# Designing a minibinder for a glyoxalase-family protein

The target is a glyoxalase/fosfomycin resistance/dioxygenase domain-containing protein from a Chloroflexota bacterium.

Target sequence: MSINARFGMVIEYAEDLASTRGFLVDVLGLQVEREAPNFIQLSDGRGGTFAIANDESLSGTREPEIYWVVDDAEAAFREVSASGDIARPLQALPFGKVFGVRDPNAQTHFVIEFARERPSRPA

Starting binder: MIDEIRELFELFEDGDLGFFEYYRIVKREIRNDDDLSEEEKEALFYLLLFIRYYYMNGLDISGFFDYLELLQ

Folding the sequences together gives this model.
């Protein structure tokens, strides 16, 4: 059984953004898309997104955040719950839906569905 | 907490604060708020996660403030 997720992005947490940026650009060949003092977003030119930040992950650790995108998070959650290790239960928000699943190494992976309509009404 | 998030968002909208600086400050304020339950913090962290992801993809995030008002 497979939820057929698409790779979304990875966010690496690093105290030294400048040296990490240098590695990603000069060694791995990524391109900077957005740059701020505390956050750098990069692309591989093929739809892959990688980011680095110099604070903590959402869990308060330096663990990378790994994101996968699905078209139907409720269906994906049902499939994963049957045999997987749910780290974070499914939650519905105005921007979409998200749950977390632990892999065999205890790394949490976020599985996200984006809302079809923008939550900007009535902006 | 919500009042402070609104105040910081106004600084971002006015151009006085960059988005990722806003995101970092709000995340820290939520994490350090002793009046929020663990469940409330998690819900707010997921909201921040989506706002950041939308912003990174060039999508409009102006509706975030309207959603905060609904959480009342």
């Amino acid at each position: 059984m497979s939820i057929n997720a698409r790779f979304g992005m990875v966010i690496e947490y690093a105290e030294d953004l400048a040296s990490t940026r240098g590695f990603l650009v000069d060694v791995l060949g990524l391109q900077v898309e957005r740059e701020a003092p505390n956050f750098i977003q990069l692309s591989d030119g093929r739809g892959g997104t990688f980011a680095i930040a110099n604070d903590e992950s959402l869990s308060g650790t330096r663990e990378p955040e790994i994101y996968w995108v699905v078209d139907d998070a409720e269906a994906a959650f049902r499939e994963v719950s049957a045999s997987g290790d749910i780290a974070r239960p499914l939650q519905a928000l105005p921007f979409g839906k998200v749950f977390g699943v632990r892999d065999p190494n205890a790394q949490t992976h976020f599985v996200i569905e984006f809302a079809r309509e923008r939550p900007s009404r009535p902006a | 907490m919500i009042d402070e998030i609104r105040e910081l968002f106004e600084l971002f909208e006015d151009g006085d604060l960059g988005f990722f600086e806003y995101y970092r400050i709000v995340k820290r304020e939520i994490r350090n708020d002793d009046d929020l339950s663990e469940e409330e913090k998690e819900a707010l962290f997921y909201l921040l996660l989506f706002i950041r992801y939308y912003y990174m993809n060039g999508l409009d995030i102006s509706g975030f403030f309207d959603y905060l008002e609904l959480l009342q």

Every structure and binding effect described here is computed, and none is measured.

## Helices 3 and 4

Step 1. Problem: What does M56Q/F64D, in binder helices 3 and 4, do to the starting design?

Solution: The variant is a poorer predicted binder, and the start remains the parent. In the parent, M56 rests against target M9, F39 and Q41, while F64 meets target F95. The variant has no reliable modelled placement. Making both hydrophobic side chains polar is a plausible cause, though their effects cannot be separated.

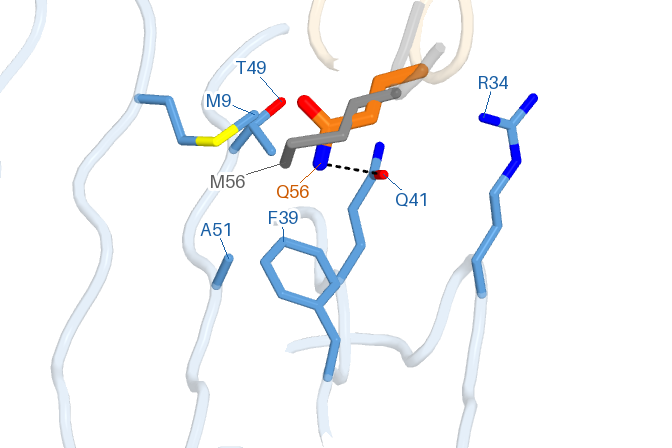
M56Q near target M9, F39 and Q41, with the old side chain gray, the new one orange and target residues blue. These views use one predicted model apiece and draw its polar contacts as dashes; a bond that most other predictions lack is treated as absent in the text.

Step 2. Problem: How does Y46F/Y67T fare in the same two helices?

Solution: It is inferior by the score and is dropped. F46 keeps the tyrosine's contacts with target R88, Q91, V98 and F110, and T67 still touches target P94. Binder R52 loses its hydrogen bond to target Y13, but the mutated sites offer no clear explanation.

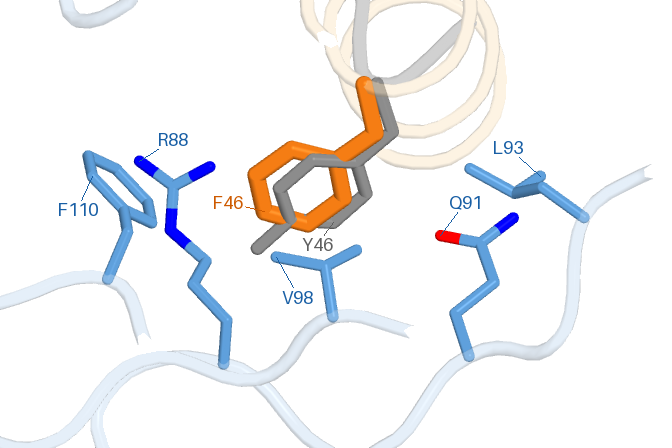
Y46F beside target R88, Q91, V98 and F110.

Step 3. Problem: What about Y46T alone?

Solution: This mutation is computed to be favorable and enters the parent. Threonine gives up the ring's broad packing, instead hydrogen bonding to target Q91 and touching Q91 and L93. A short polar side chain seems to suit this partly polar patch better than an aromatic one.

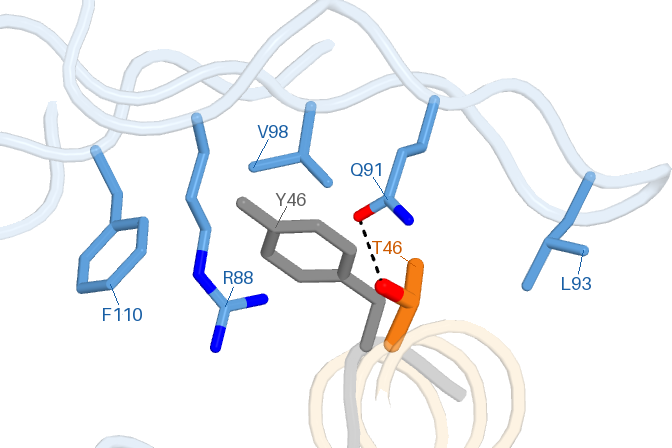
Y46T beside target R88, Q91 and L93.

## Helix 2 and the middle of the interface

Step 4. Problem: What follows from R31H/F45N, in helices 2 and 3?

Solution: The pair is predicted to be very damaging, so the parent stays. R31 forms a salt bridge with target E56 and hydrogen bonds to the backbone of target S57 and L58. Histidine, shorter and mostly uncharged, holds no lasting contact, which may explain much of the loss. Position 45 only grazes the target in either form.

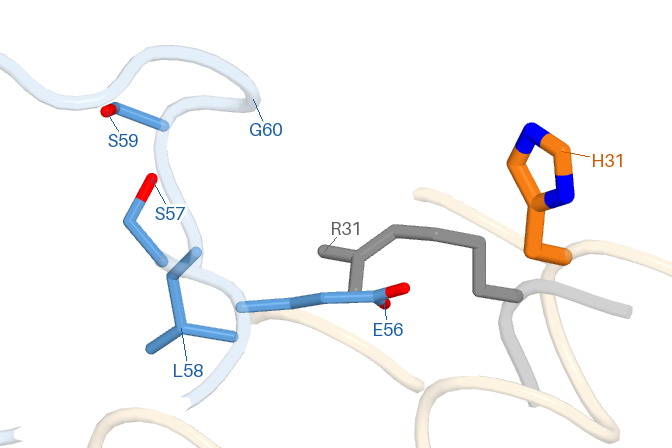
R31H beside target E56, S57 and L58.

Step 5. Problem: How does the binder respond to R52V/D60F, in helix 3 and the following loop?

Solution: The result is a far poorer predicted binder, with no dependable docking, and is discarded. R52 lies against target I11 and F39, hydrogen bonds to target Y13 and Y67, and pairs with target E65. Valine cannot supply those polar interactions. Since D60 has no steady partner, losing the arginine is the likelier cause.

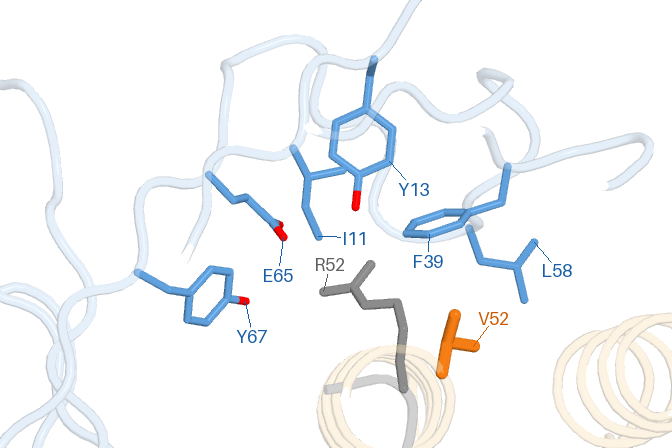
R52V among target Y13, F39, E65 and Y67.

Step 6. Problem: What is the effect of R24S/N57K, in helices 2 and 3?

Solution: The variant is superior by the score and becomes the parent. R24 contacts target N38 and N54 and forms a salt bridge with target D55, whereas serine makes just a hydrogen bond to D55. K57 reaches target F114, where asparagine has no stable contact. The lysine's long chain may help, but neither mutation is tested alone.

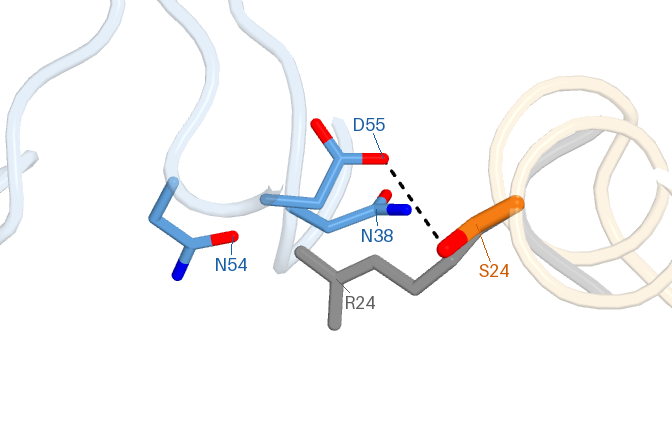
R24S near target N38, N54 and D55.

## Helix 3 and the target's hydrophobic patch

Step 7. Problem: What happens with E42H/F50R, both in helix 3?

Solution: This is computed to be highly unfavorable and is not kept. The parent's E42 makes a backbone hydrogen bond with target R88, and F50 nestles among target L93, F95, G96, K97, V98 and I112. The variant's placement is uncertain, probably because a charged arginine fits poorly in that largely nonpolar pocket.

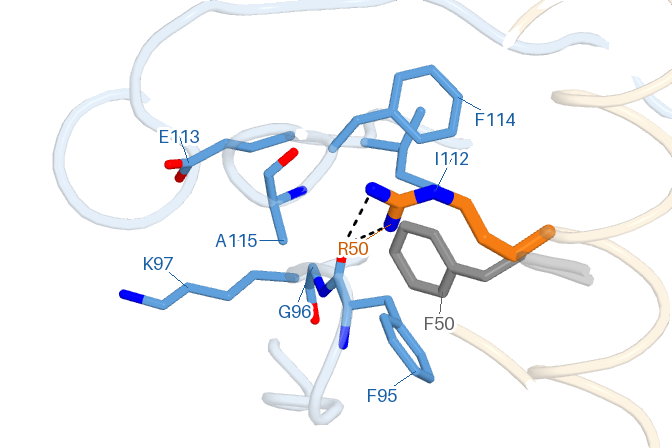
F50R near target F95, G96, K97 and I112.

Step 8. Problem: How does Y53M/Y54K, further along helix 3, compare with the parent?

Solution: It is far inferior by the score and is set aside. M53 preserves the contacts with target M9, Y67, I112 and F114. K54 gains a salt bridge to target E117, but loses the tyrosine's hydrogen bond to the target F95 backbone and its packing against F114 and R118. The new charge pair apparently cannot make up for removing two rings.

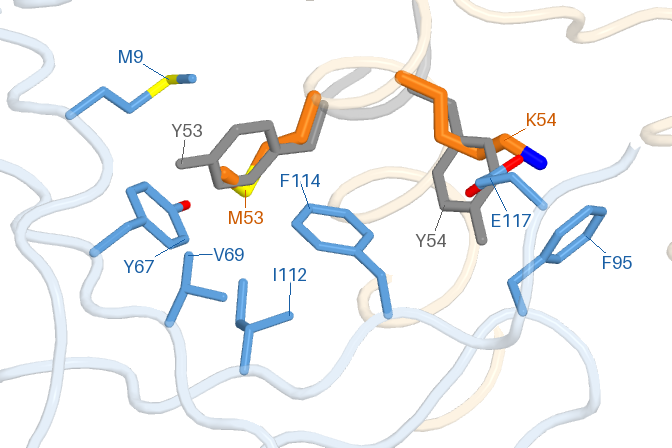
Y53M/Y54K near target M9, F95, F114 and E117.

Step 9. Problem: What does T46Y/Y54F do?

Solution: Predicted binding is poorer, leaving the parent unchanged. Y46 restores the broad packing but forfeits threonine's hydrogen bonds to target R88 and Q91. F54 still touches target F114, yet has no hydroxyl to bond with the target F95 backbone. Both losses may matter, and the first agrees with step 3.

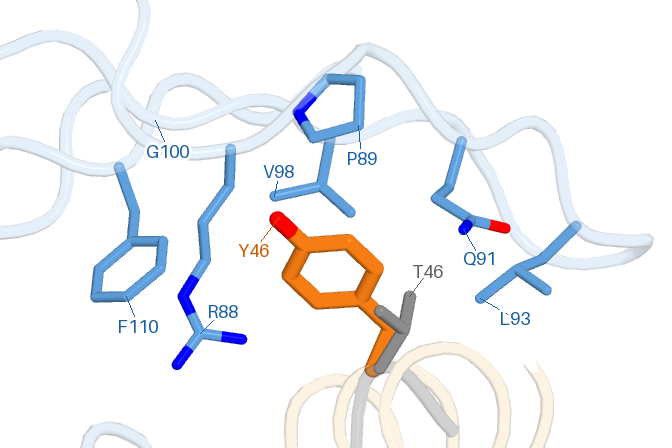
T46Y among target R88, Q91, V98 and F110.

Step 10. Problem: Where does F45Y/F50D, again in helix 3, leave the design?

Solution: The mutations are predicted to be severely damaging and are rejected. In the parent, F45 leans on target L58 and F50 fills the pocket by target F95, V98 and I112. No trustworthy complex emerges for the variant. As in step 7, the cost of burying a charge at position 50 is the likely reason.

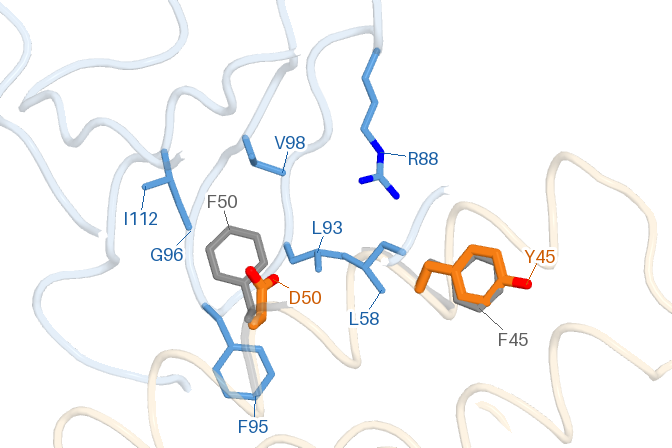
F45Y/F50D laid onto the parent's pose, near target L58, F95, V98 and I112.

## The edges of the interface

Step 11. Problem: What comes of Y23F/L59R, in helix 2 and the loop after helix 3?

Solution: The pair is predicted to be advantageous and is carried forward. Either ring at position 23 merely brushes target L58. L59 has no steady contact, but arginine hydrogen bonds to the target A115 backbone and forms a salt bridge with target E117. That reach to an acidic loop residue plausibly drives the gain.

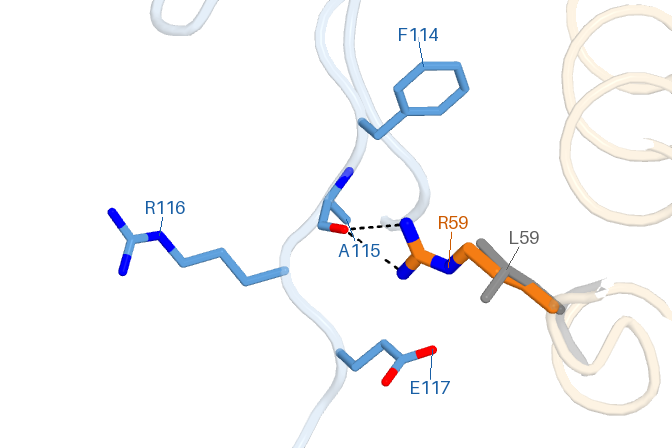
L59R beside target F114, A115 and E117.

Step 12. Problem: How does A43L/F64I, in helices 3 and 4, affect the parent?

Solution: It is predicted to be tolerated, ranking about level, and is not adopted. L43 skims target Q91 and L93, where alanine skims only Q91. I64 meets target F95 just as phenylalanine does, suggesting that this contact does not require a ring.

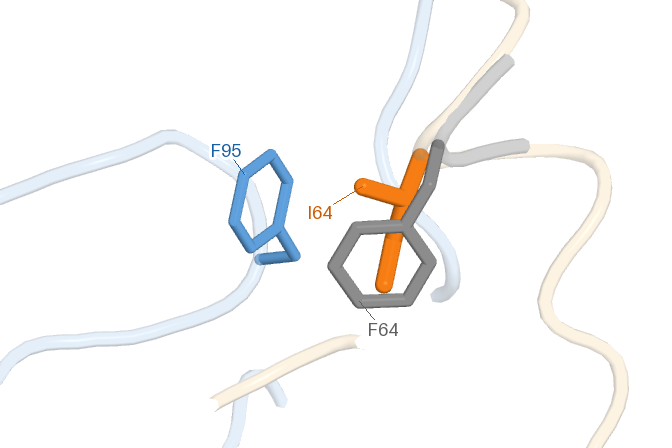
F64I beside target F95.

Step 13. Problem: What does K27Y/E42I/F45H, across helices 2 and 3, produce?

Solution: The trio is computed to be unfavorable, and the parent stands. Y27 trades lysine's salt bridge with target D55 for packing along target E56, S57 and L58. It also bonds to the S57 and L58 backbone, while binder R31 loses those bonds, so the two may compete. I42 gains contacts with target R88 and Q91, H45 remains marginal, and binder T46 loses its bond to Q91.

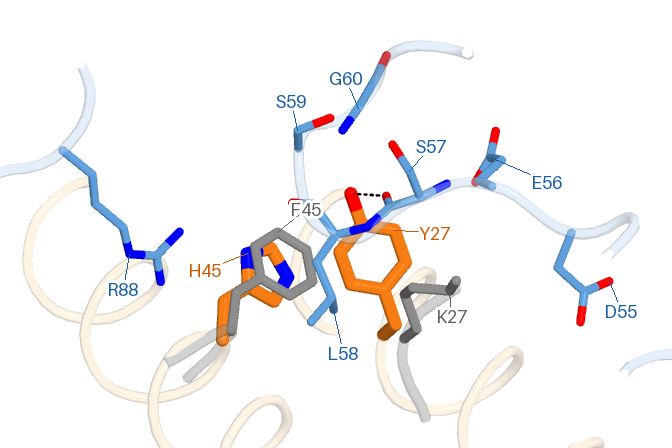
K27Y/F45H near target D55, E56, L58 and R88.

## Around target F95

Step 14. Problem: What is the outcome of T46Y/Y67F, in helices 3 and 4?

Solution: The variant is a much poorer predicted binder and goes no further. Y46 again replaces the hydrogen bond to target Q91 with wider packing. Binder F67 keeps target P94 but loses the tyrosine's contact with target F95. Step 3 points to position 46 for part of the drop, and position 67 may add to it.

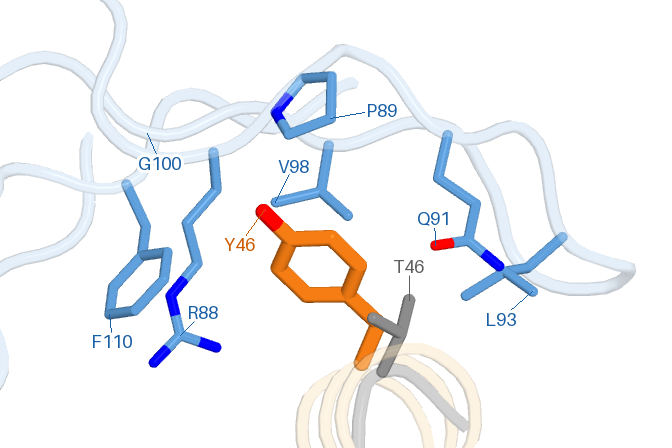
T46Y near target R88, Q91, V98 and F110.

Step 15. Problem: How does E42N/F50Y perform in helix 3?

Solution: It is markedly inferior by the score and is left behind. Position 42 stays peripheral. Y50 occupies the pocket and hydrogen bonds to the backbone of target K97 and E113, but binder Y54 loses both its bond and its packing with target F95. The extra hydroxyl may shift the fit at its neighbor's expense.

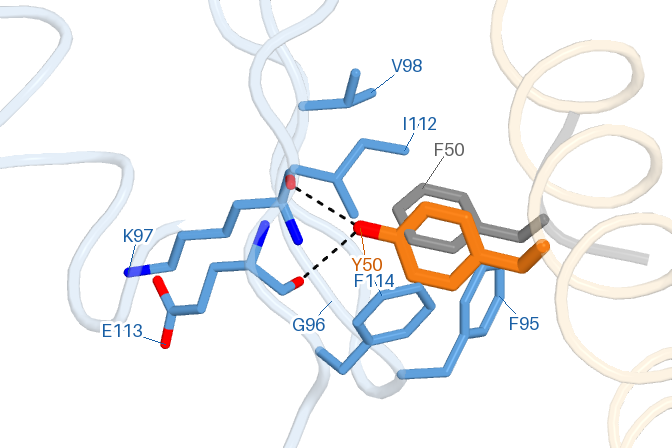
F50Y among target F95, K97, I112 and E113.

## The start of helix 2 and the flanking contacts

Step 16. Problem: What does D16P/L17T/A43L, in helices 2 and 3, bring?

Solution: Together these give a better predicted binder, which becomes the parent. P16 settles against target R34 and E35, and T17 against target P37, where neither original residue holds a contact. Proline suits a helix start, and removing aspartate may ease the approach to acidic E35. L43 again only skims target Q91 and L93, so the helix 2 mutations probably matter more.

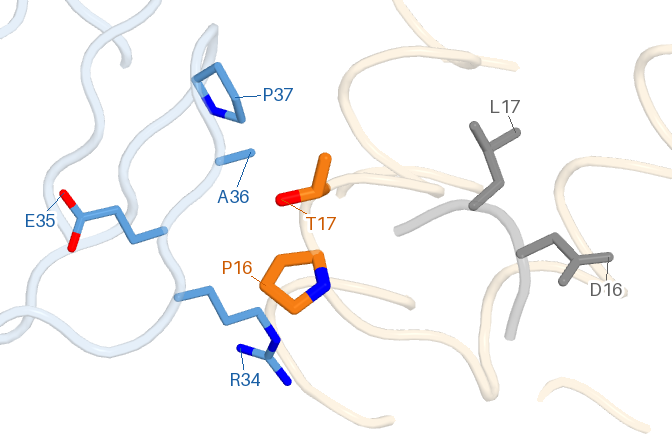
D16P/L17T near target R34, E35 and P37, with the old binder laid onto the new pose.

Step 17. Problem: What results from Y22Q/F64I, in helices 2 and 4?

Solution: The pair is computed to be favorable and is kept. Neither residue at position 22 engages the target steadily, and I64 retains target F95. Elsewhere, binder F23 gains packing with target L58 and binder Y67 with target L93, while other contacts fade. These shifts do not clearly explain the improvement.

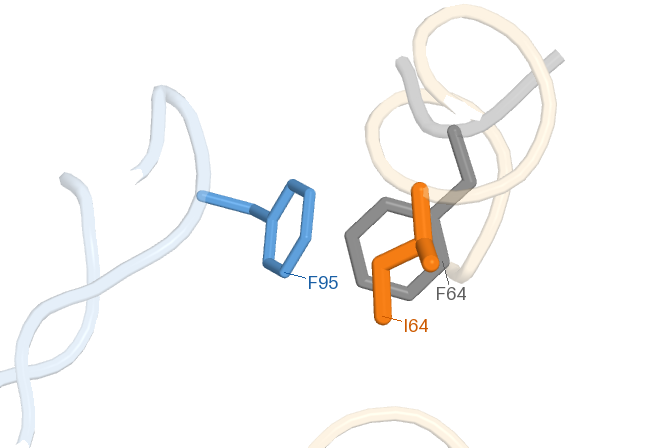
F64I next to target F95.

## What the target wants

The best design is the product of step 17, a far better predicted binder than the start. It carries D16P/L17T/Y22Q/Y23F/R24S/A43L/Y46T/N57K/L59R/F64I.

Final binder: MIDEIRELFELFEDGPTGFFEQFSIVKREIRNDDDLSEEEKELLFTLLLFIRYYYMKGRDISGIFDYLELLQ

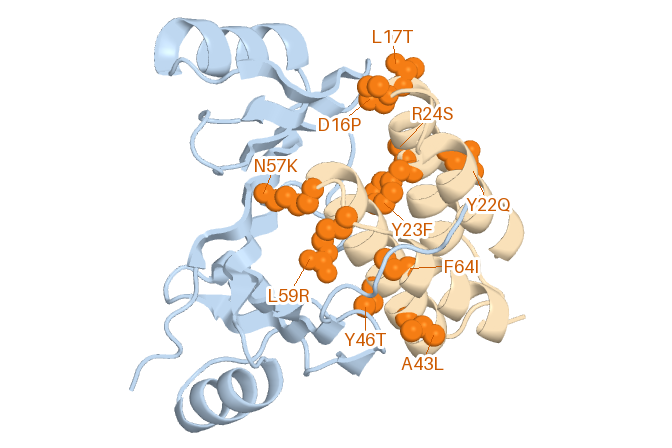
The whole final complex, with the target pale blue, the binder pale orange and side chains that differ from the start as orange spheres.

The predictions favor a largely hydrophobic center on binder helix 3: phenylalanine at 50 for the pocket by target F95, V98 and I112, tyrosines at 53 and 54 against target F114, and methionine at 56 by target M9 and F39. Arginine at 52 supplies the polar link to target Y13, E65 and Y67.

Around that center, they favor threonine at 46 for target Q91, positive side chains at 27 and 31 for target D55 and E56, and arginine at 59 for target E117. Proline at 16 and threonine at 17 extend the interface, while isoleucine at 64 and tyrosine at 67 cover target F95.

The models argue against charge or an added hydroxyl at 50, a return to tyrosine at 46, shortening the arginines at 31 and 52, and losing the hydroxyl at 54. Only the preference at 46 rests on a single mutation, so the rest are inferences from combined changes.